Biochemist: A tryptophan, with its broad indole ring, sits in a helix near the start of our target, the bacterial phenylacetate-CoA oxygenase subunit PaaJ. The binder is a nanobody, and both chains are numbered sequentially.

Target: MQNGSVDQVWDILNQVPDPEIPVISIVELGVVRDVKFINDCCIISITPTYSGCPAIKTFEDDIKTSLIKNKITNFKINKVYAPAWTTDWMNKETKEKLKNYGISPPSKQVVCPQCNSKNTNMISEFGATACKSMHKCLDCLEPFEHFKCI

Starting nanobody: QVQLQESGGGLVQAGDSLRLSCAASGRISSSLYMGWFRQAPGKEREFVAGIMWRNGNTHYADFVKGRFTISRDNVKNTVYLQMNSLKPEDTAVYYCAAKESSLGYLNPEEYAYWGQGTQVTVSS

A model of the two together, with the target as the first chain:
Amino acid sequence: MQNGSVDQVWDILNQVPDPEIPVISIVELGVVRDVKFINDCCIISITPTYSGCPAIKTFEDDIKTSLIKNKITNFKINKVYAPAWTTDWMNKETKEKLKNYGISPPSKQVVCPQCNSKNTNMISEFGATACKSMHKCLDCLEPFEHFKCI
Amino acid sequence: QVQLQESGGGLVQAGDSLRLSCAASGRISSSLYMGWFRQAPGKEREFVAGIMWRNGNTHYADFVKGRFTISRDNVKNTVYLQMNSLKPEDTAVYYCAAKESSLGYLNPEEYAYWGQGTQVTVSS
């Protein structure tokens, strides 16, 4: 059993990808809120990206799998709901990863991830998930998803 | 035990920029969360911005988004608050604070360490 340090656990969690957008980690997404040790038990606090989000169970399972693979077996995963998750918790580098993956990152102005055009049109308020909307670039004609600001 | 010292406050005109610094000394762990609060006369301290030491993740109050930027310098153990497009309502004493977790970062009662504060005054 790895007795673990907080830094080791953060590093492990930063290798756990978001199940929908694998180029970013659950740490980069801002889902992991805290890591601490209490009596040799690692306490990991996570937050859902929206109320009723089905991905929260997947985050839990993926965290468990990754911790066990790294020989950390004494842990507990808590869910925290306040303050609510916001896209503002993603930093500039994370938003660039989204753009390079083909997803328009959260911003007040929707920008085409392929050509950086602001000349876009919404096709649907909902993309593959409730957190995204579907758009079309009117300059390069590419459809794309936009990660909505929350 | 962490000690915090703010600097960079002063008198500026509306629309100006100002950069606050918070130098941290003592035992600085990677779990440290550093925040800026402000307090106008007769008002409660309110969260402005914060940053996690370990990964640089940031949080901002709604009233300062787009105008203020928090950053850190790992070599100098210093956190900066860049304040642009200042308004008279930004007038307050600005405090640097620290705690060992980002949980509850909005609540000043959860911060264990505080600086003495630096006055920012924005004239109309």
């Amino acid at each position: 059993m790895q007795n673990g340090s907080v830094d080791q656990v953060w590093d492990i969690l930063n290798q756990v990808p978001d199940p929908e957008i694998p180029v970013i980690s659950i740490v980069e997404l801002g889902v992991v809120r805290d890591v601490k040790f209490i009596n040799d038990c690692c306490i990991i606090s996570i937050t859902p990206t929206y109320s009723g989000c089905p991905a929260i169970k997947t985050f839990e399972d993926d965290i468990k799998t990754s911790l066990i693979k790294n020989k950390i077996t004494n842990f507990k995963i808590n869910k925290v709901y306040a303050p609510a998750w916001t896209t503002d918790w993603m930093n500039k580098e994370t938003k660039e990863k989204l753009k390079n993956y083909g997803i328009s990152p959260p911003s007040k102005q929707v920008v085409c991830p392929q050509c950086n055009s602001k000349n876009t049109n919404m096709i649907s308020e909902f993309g593959a998930t409730a957190c995204k909307s579907m758009h079309k670039c009117l300059d390069c004609l590419e459809p794309f998803e936009h990660f909505k600001c929350i | 035990q962490v000690q915090l010292q703010e600097s960079g406050g002063g008198l500026v005109q509306a629309g100006d920029s100002l950069r606050l610094s918070c130098a941290a000394s003592g035992r600085i762990s990677s779990s440290l969360y550093m925040g800026w609060f402000r307090q106008a006369p007769g008002k409660e301290r309110e969260f402005v911005a914060g940053i996690m030491w370990r990964n640089g993740n940031t949080h901002y109050a709604d009233f300062v988004k787009g105008r203020f930027t928090i950053s850190r310098d790992n070599v100098k153990n210093t956190v900066y608050l860049q304040m642009n497009s200042l308004k008279p309502e930004d007038t307050a004493v600005y405090y640097c604070a620290a705690k060992e977790s980002s949980l509850g970062y909005l609540n000043p009662e959860e911060y264990a360490y505080w600086g003495q504060g630096t006055q920012v005054t924005v004239s109309s």

Structural biologist: Every structure and outcome here is computed, with no binding measured. The starting nanobody has no reliable placement on the target.

Biochemist: What does H to K at position 59, in the binder's CDR2, do?

Structural biologist: It is expected to hurt. Neither histidine nor lysine gives a settled complex, so contacts cannot explain why.

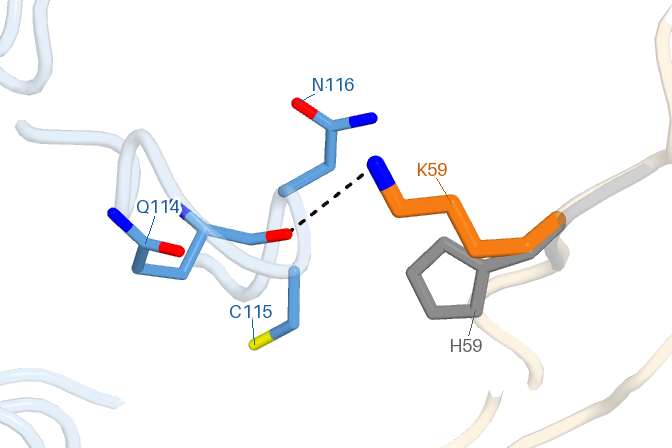
H to K at position 59, with the old binder laid onto the new pose, shows the old side chain in gray, the new in orange and target Q114, C115 and N116 in blue. Dashes in these pictures mark polar contacts in a single prediction; only those that persist from model to model count as bonds in the text.

Biochemist: And L to N at position 32, in CDR1?

Structural biologist: That variant is a poorer predicted binder. An amide replaces a hydrophobic side chain, but the docking stays uncertain.

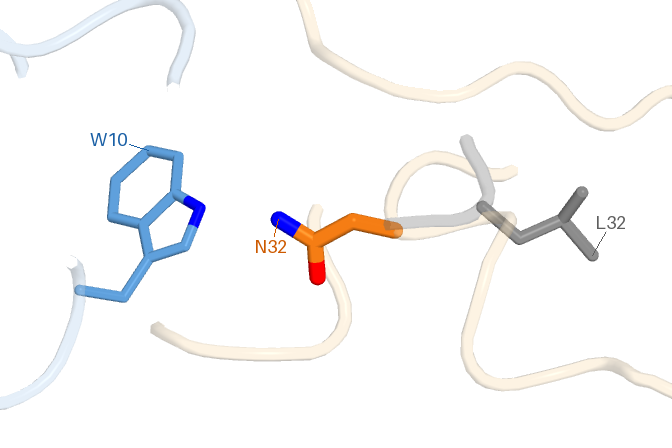
L to N at position 32 is shown with target W10.

Biochemist: What about N to D at position 57, in CDR2, with Y to D at position 105, in CDR3?

Structural biologist: Together they are expected to hurt. They add two negative charges without establishing a pose, and their effects cannot be separated. We keep the starting sequence.

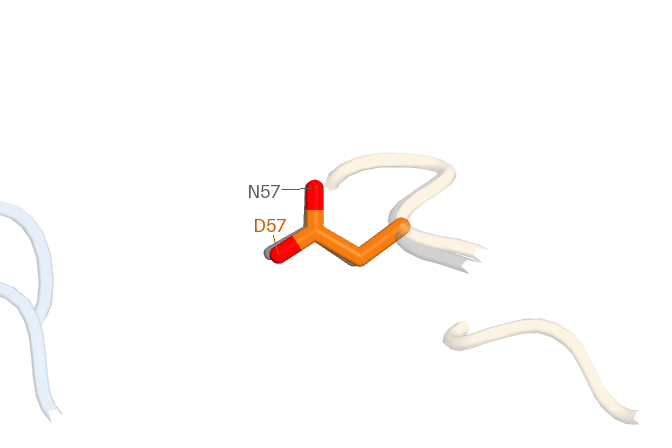
N to D at position 57 is shown with the old binder laid onto the new pose and no target residue close enough to draw.

Biochemist: How about S to N at position 31, in CDR1, with R to Y at position 54, in CDR2?

Structural biologist: This is a far better predicted binder and becomes the running best. A well-defined complex appears. Binder N31 rests against target V6 and hydrogen-bonds to W10, that helical tryptophan, and to the V35 backbone. Binder Y54 lies against target W10, N14 and V27, with hydrogen bonds to D11 and the W10 backbone. An amide and an aromatic ring bearing a hydroxyl plausibly suit this partly polar patch, though neither mutation can take sole credit.

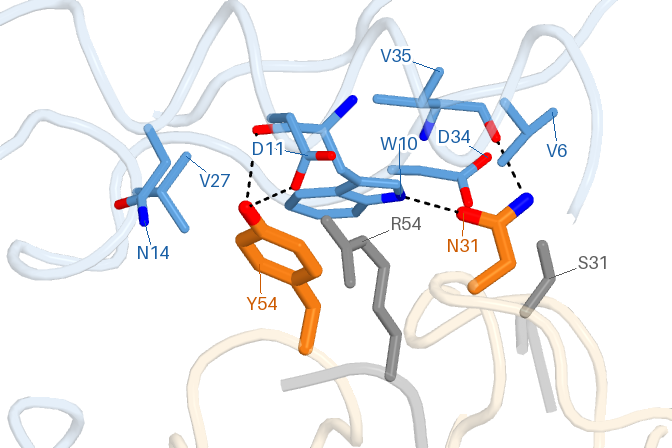
S to N at position 31 and R to Y at position 54 are shown with target V6, W10, D11, N14, V27, D34 and V35.

Biochemist: What follows from R to G at position 27, in CDR1?

Structural biologist: Predicted binding is essentially unchanged. Neither residue makes lasting contact with the target, and the running best keeps arginine.

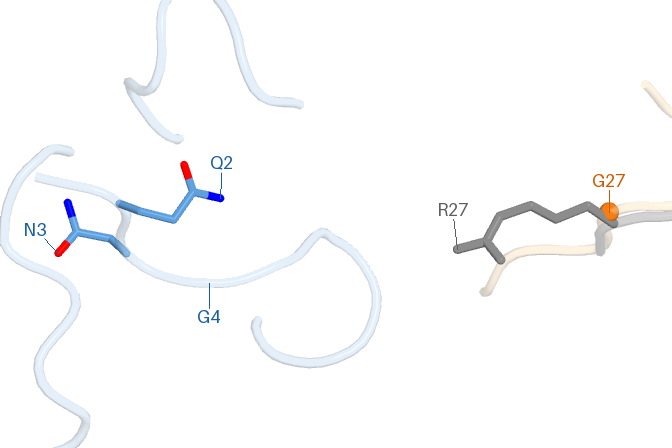
R to G at position 27 is shown with target Q2, N3 and G4.

Biochemist: And S to P at position 30, in the same loop?

Structural biologist: Proline is expected to hurt. Binder S30 touches target D7 and W10 and hydrogen-bonds to D7 through both side chain and backbone. Proline sits against V6, D7 and W10, but has neither a hydroxyl nor a backbone NH. Losing those bonds probably outweighs a new salt bridge between binder K65 and target D88.

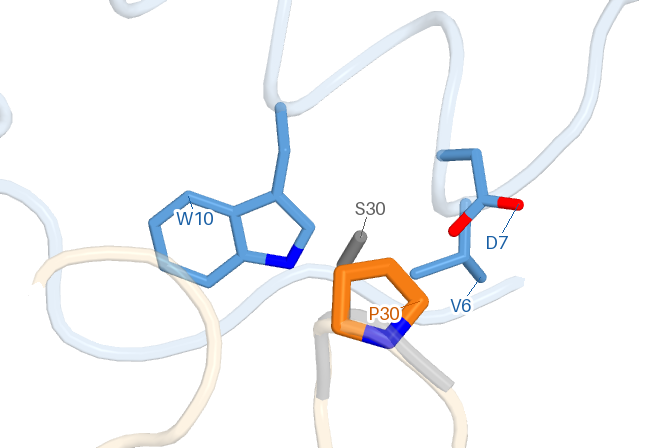
S to P at position 30 is shown with target V6, D7 and W10.

Biochemist: What does Y to R at position 105 give?

Structural biologist: A much poorer predicted binder, with no dependable pose. The tyrosine only grazes target R33 and P83, which hardly explains so large an effect. Placing another positive charge near R33 may contribute.

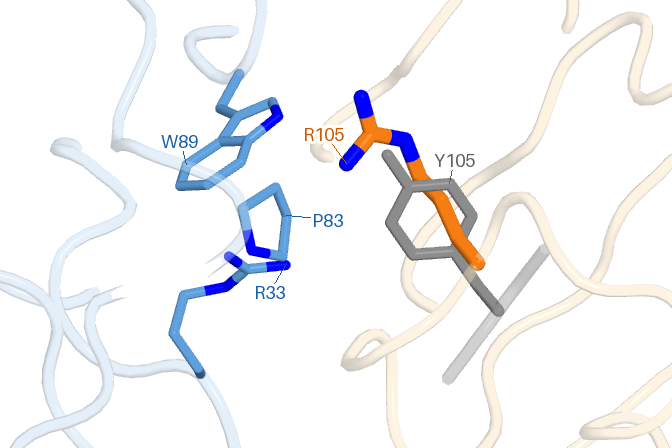
Y to R at position 105 is shown with target R33, P83 and W89.

Biochemist: And N to M at position 31?

Structural biologist: It is expected to hurt badly. The complex loses its definition. Methionine is longer and cannot reproduce the amide's hydrogen bonds to target W10 and the V35 backbone, suggesting that this spot needs a compact polar group.

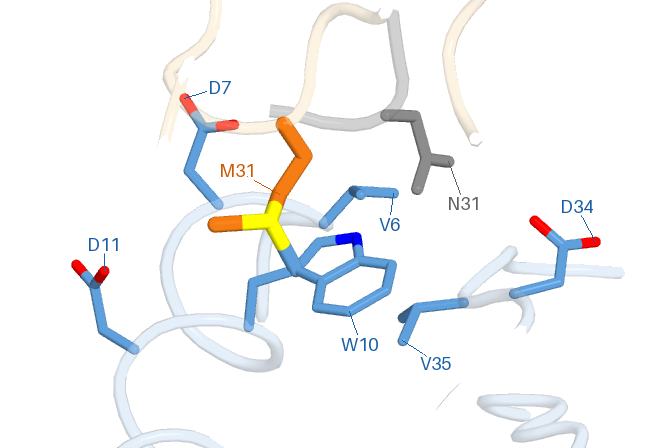
N to M at position 31 is shown with target V6, D7, W10, D11, D34 and V35.

Biochemist: How does H to W at position 59 fare?

Structural biologist: Tryptophan makes a poorer predicted binder. Both rings lean on target W89, and the variant even adds contacts from binder N31, S101 and S102 to target W10, D34 and R33, respectively. The contacts leave this result unexplained.

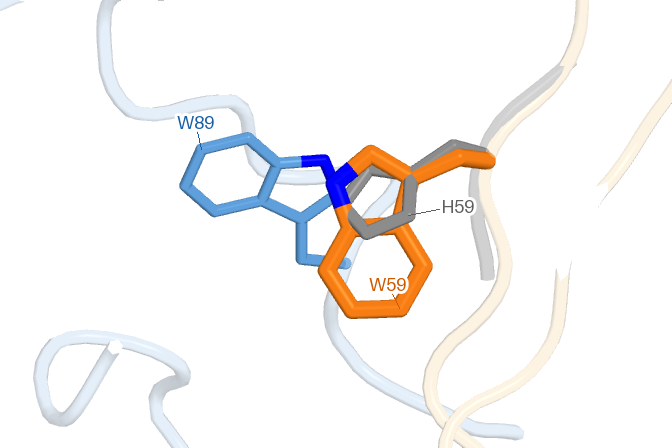
H to W at position 59 is shown with target W89.

Biochemist: What about S to Y at position 101, in CDR3?

Structural biologist: That is expected to hurt greatly. The serine hydrogen-bonds to target D34, whereas tyrosine leaves the nanobody without a clear placement. The ring may be too bulky here.

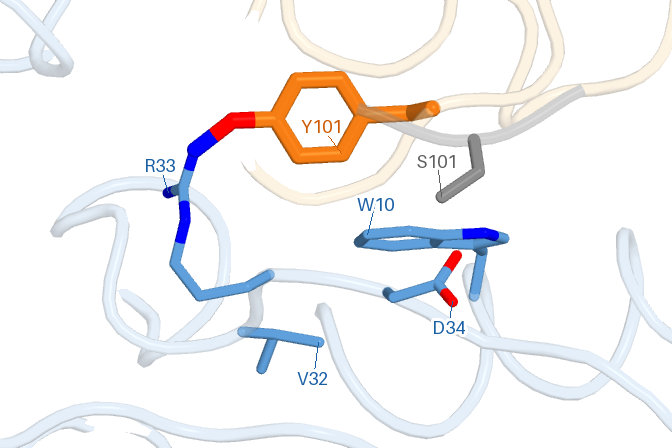
S to Y at position 101 is shown with target W10, V32, R33 and D34.

Biochemist: And M to Y at position 52, in CDR2, with L to E at position 103, in CDR3?

Structural biologist: The pair yields a far poorer predicted binder, with uncertain docking. In the running best, M52 nestles against target W10, and L103 against target D34 and V80. Tyrosine might crowd W10, or glutamate might repel D34 and forfeit hydrophobic contact, but we cannot tell which matters.

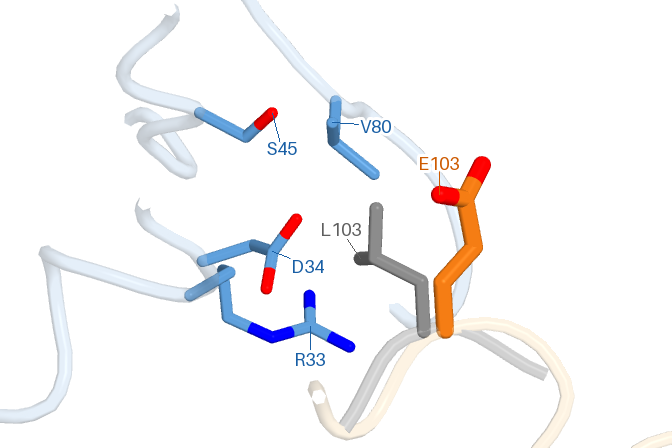
L to E at position 103 is shown with the variant laid onto the earlier design's pose, beside target R33, D34, S45 and V80.

Biochemist: What happens with S to G at position 101?

Structural biologist: Glycine is expected to help, and joins the running best. It gives up the serine's bond to target D34 and only brushes R33 and D34. However, binder N31 now bonds to D34 and presses against W10, while binder N57 bonds to the backbone of target E28. Removing the side chain perhaps lets the loops settle more snugly.

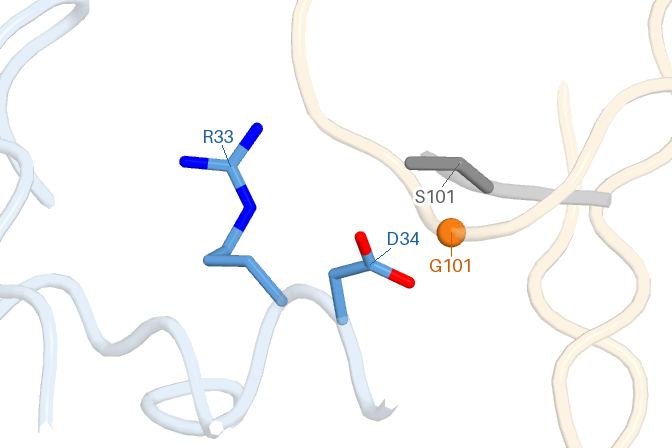
S to G at position 101 is shown with target R33 and D34.

Biochemist: And S to G at position 102, next door?

Structural biologist: This variant is a much poorer predicted binder. Binder S102 forms a web of hydrogen bonds with target R33, involving both residues' backbones and side chains. Glycine keeps only the bond between backbones, so the hydroxyl looks important. Binder N57 also loses target E28, and a salt bridge from binder K65 to target D88 does not compensate.

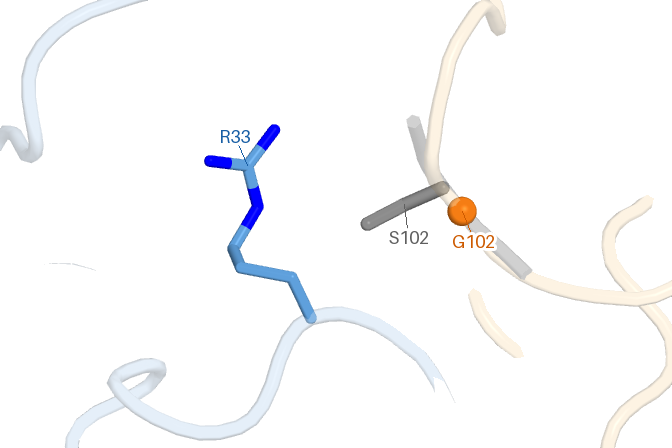
S to G at position 102 is shown with target R33.

Biochemist: What about Y to F at position 33 of the binder, in CDR1?

Structural biologist: It gives a better predicted binder and is carried forward. Neither ring steadily touches the target, so any effect of dropping the hydroxyl is presumably indirect. Binder N31 gains contact with target V35, binder N57 shifts its backbone partner from target E28 to V27, and binder N55 lets go of V27. Those changes offer no clear cause.

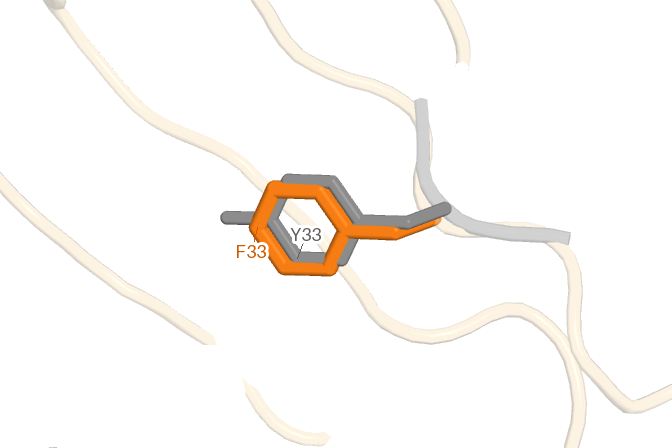
Y to F at position 33 is shown with no target residue close enough to draw.

Biochemist: And G to K at position 101?

Structural biologist: Lysine is expected to hurt severely. Glycine's light contact with target R33 and D34 gives way to an unsettled complex, despite the chance of pairing with D34. As with tyrosine, bulk is a likely problem.

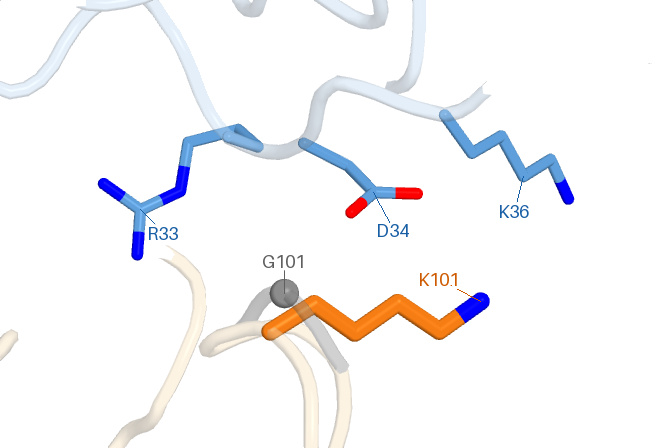
G to K at position 101 is shown with target R33, D34 and K36.

Biochemist: Which design comes out best overall?

Structural biologist: The one carrying N31, F33, Y54 and G101. It has a confidently modelled interface and is a far better predicted binder than the start.

Final nanobody: QVQLQESGGGLVQAGDSLRLSCAASGRISSNLFMGWFRQAPGKEREFVAGIMWYNGNTHYADFVKGRFTISRDNVKNTVYLQMNSLKPEDTAVYYCAAKEGSLGYLNPEEYAYWGQGTQVTVSS

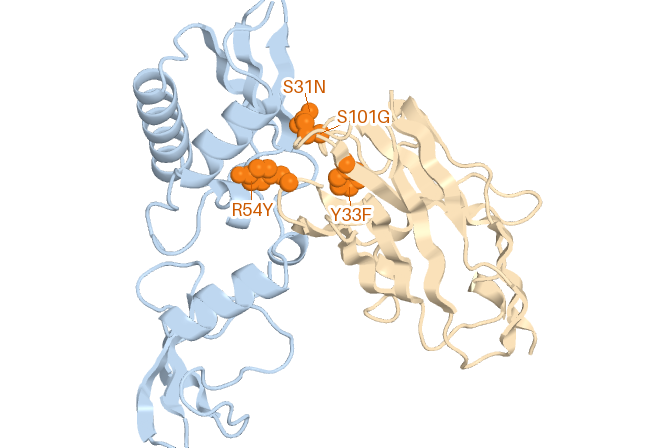
The whole final complex shows the target in pale blue, the binder in pale orange and side chains that differ from the start as orange spheres.

Biochemist: So what does this target want from a binder?

Structural biologist: The predictions favor surrounding target W10 with binder S30, N31, M52 and Y54. That means small hydrogen-bonding side chains at 30 and 31, reaching target D7, D34 and V35, a flexible hydrophobic one at 52, and an aromatic one at 54 whose hydroxyl can reach target D11.

Along the target's strands, they favor glycine at binder 101, serine at 102 to bond with target R33, and leucine at 103 against target R33, D34, S45 and V80. Binder Y105 meets target P83. Binder N57 and H59 rest on target W89, T58 pairs with its backbone, and the N55 backbone bonds to target N91. Behind the interface, phenylalanine is preferred to tyrosine at binder 33.

In the binder, they argue against proline at 30, methionine at 31, tryptophan at 59, bulk at 101, losing the hydroxyl at 102 and arginine at 105.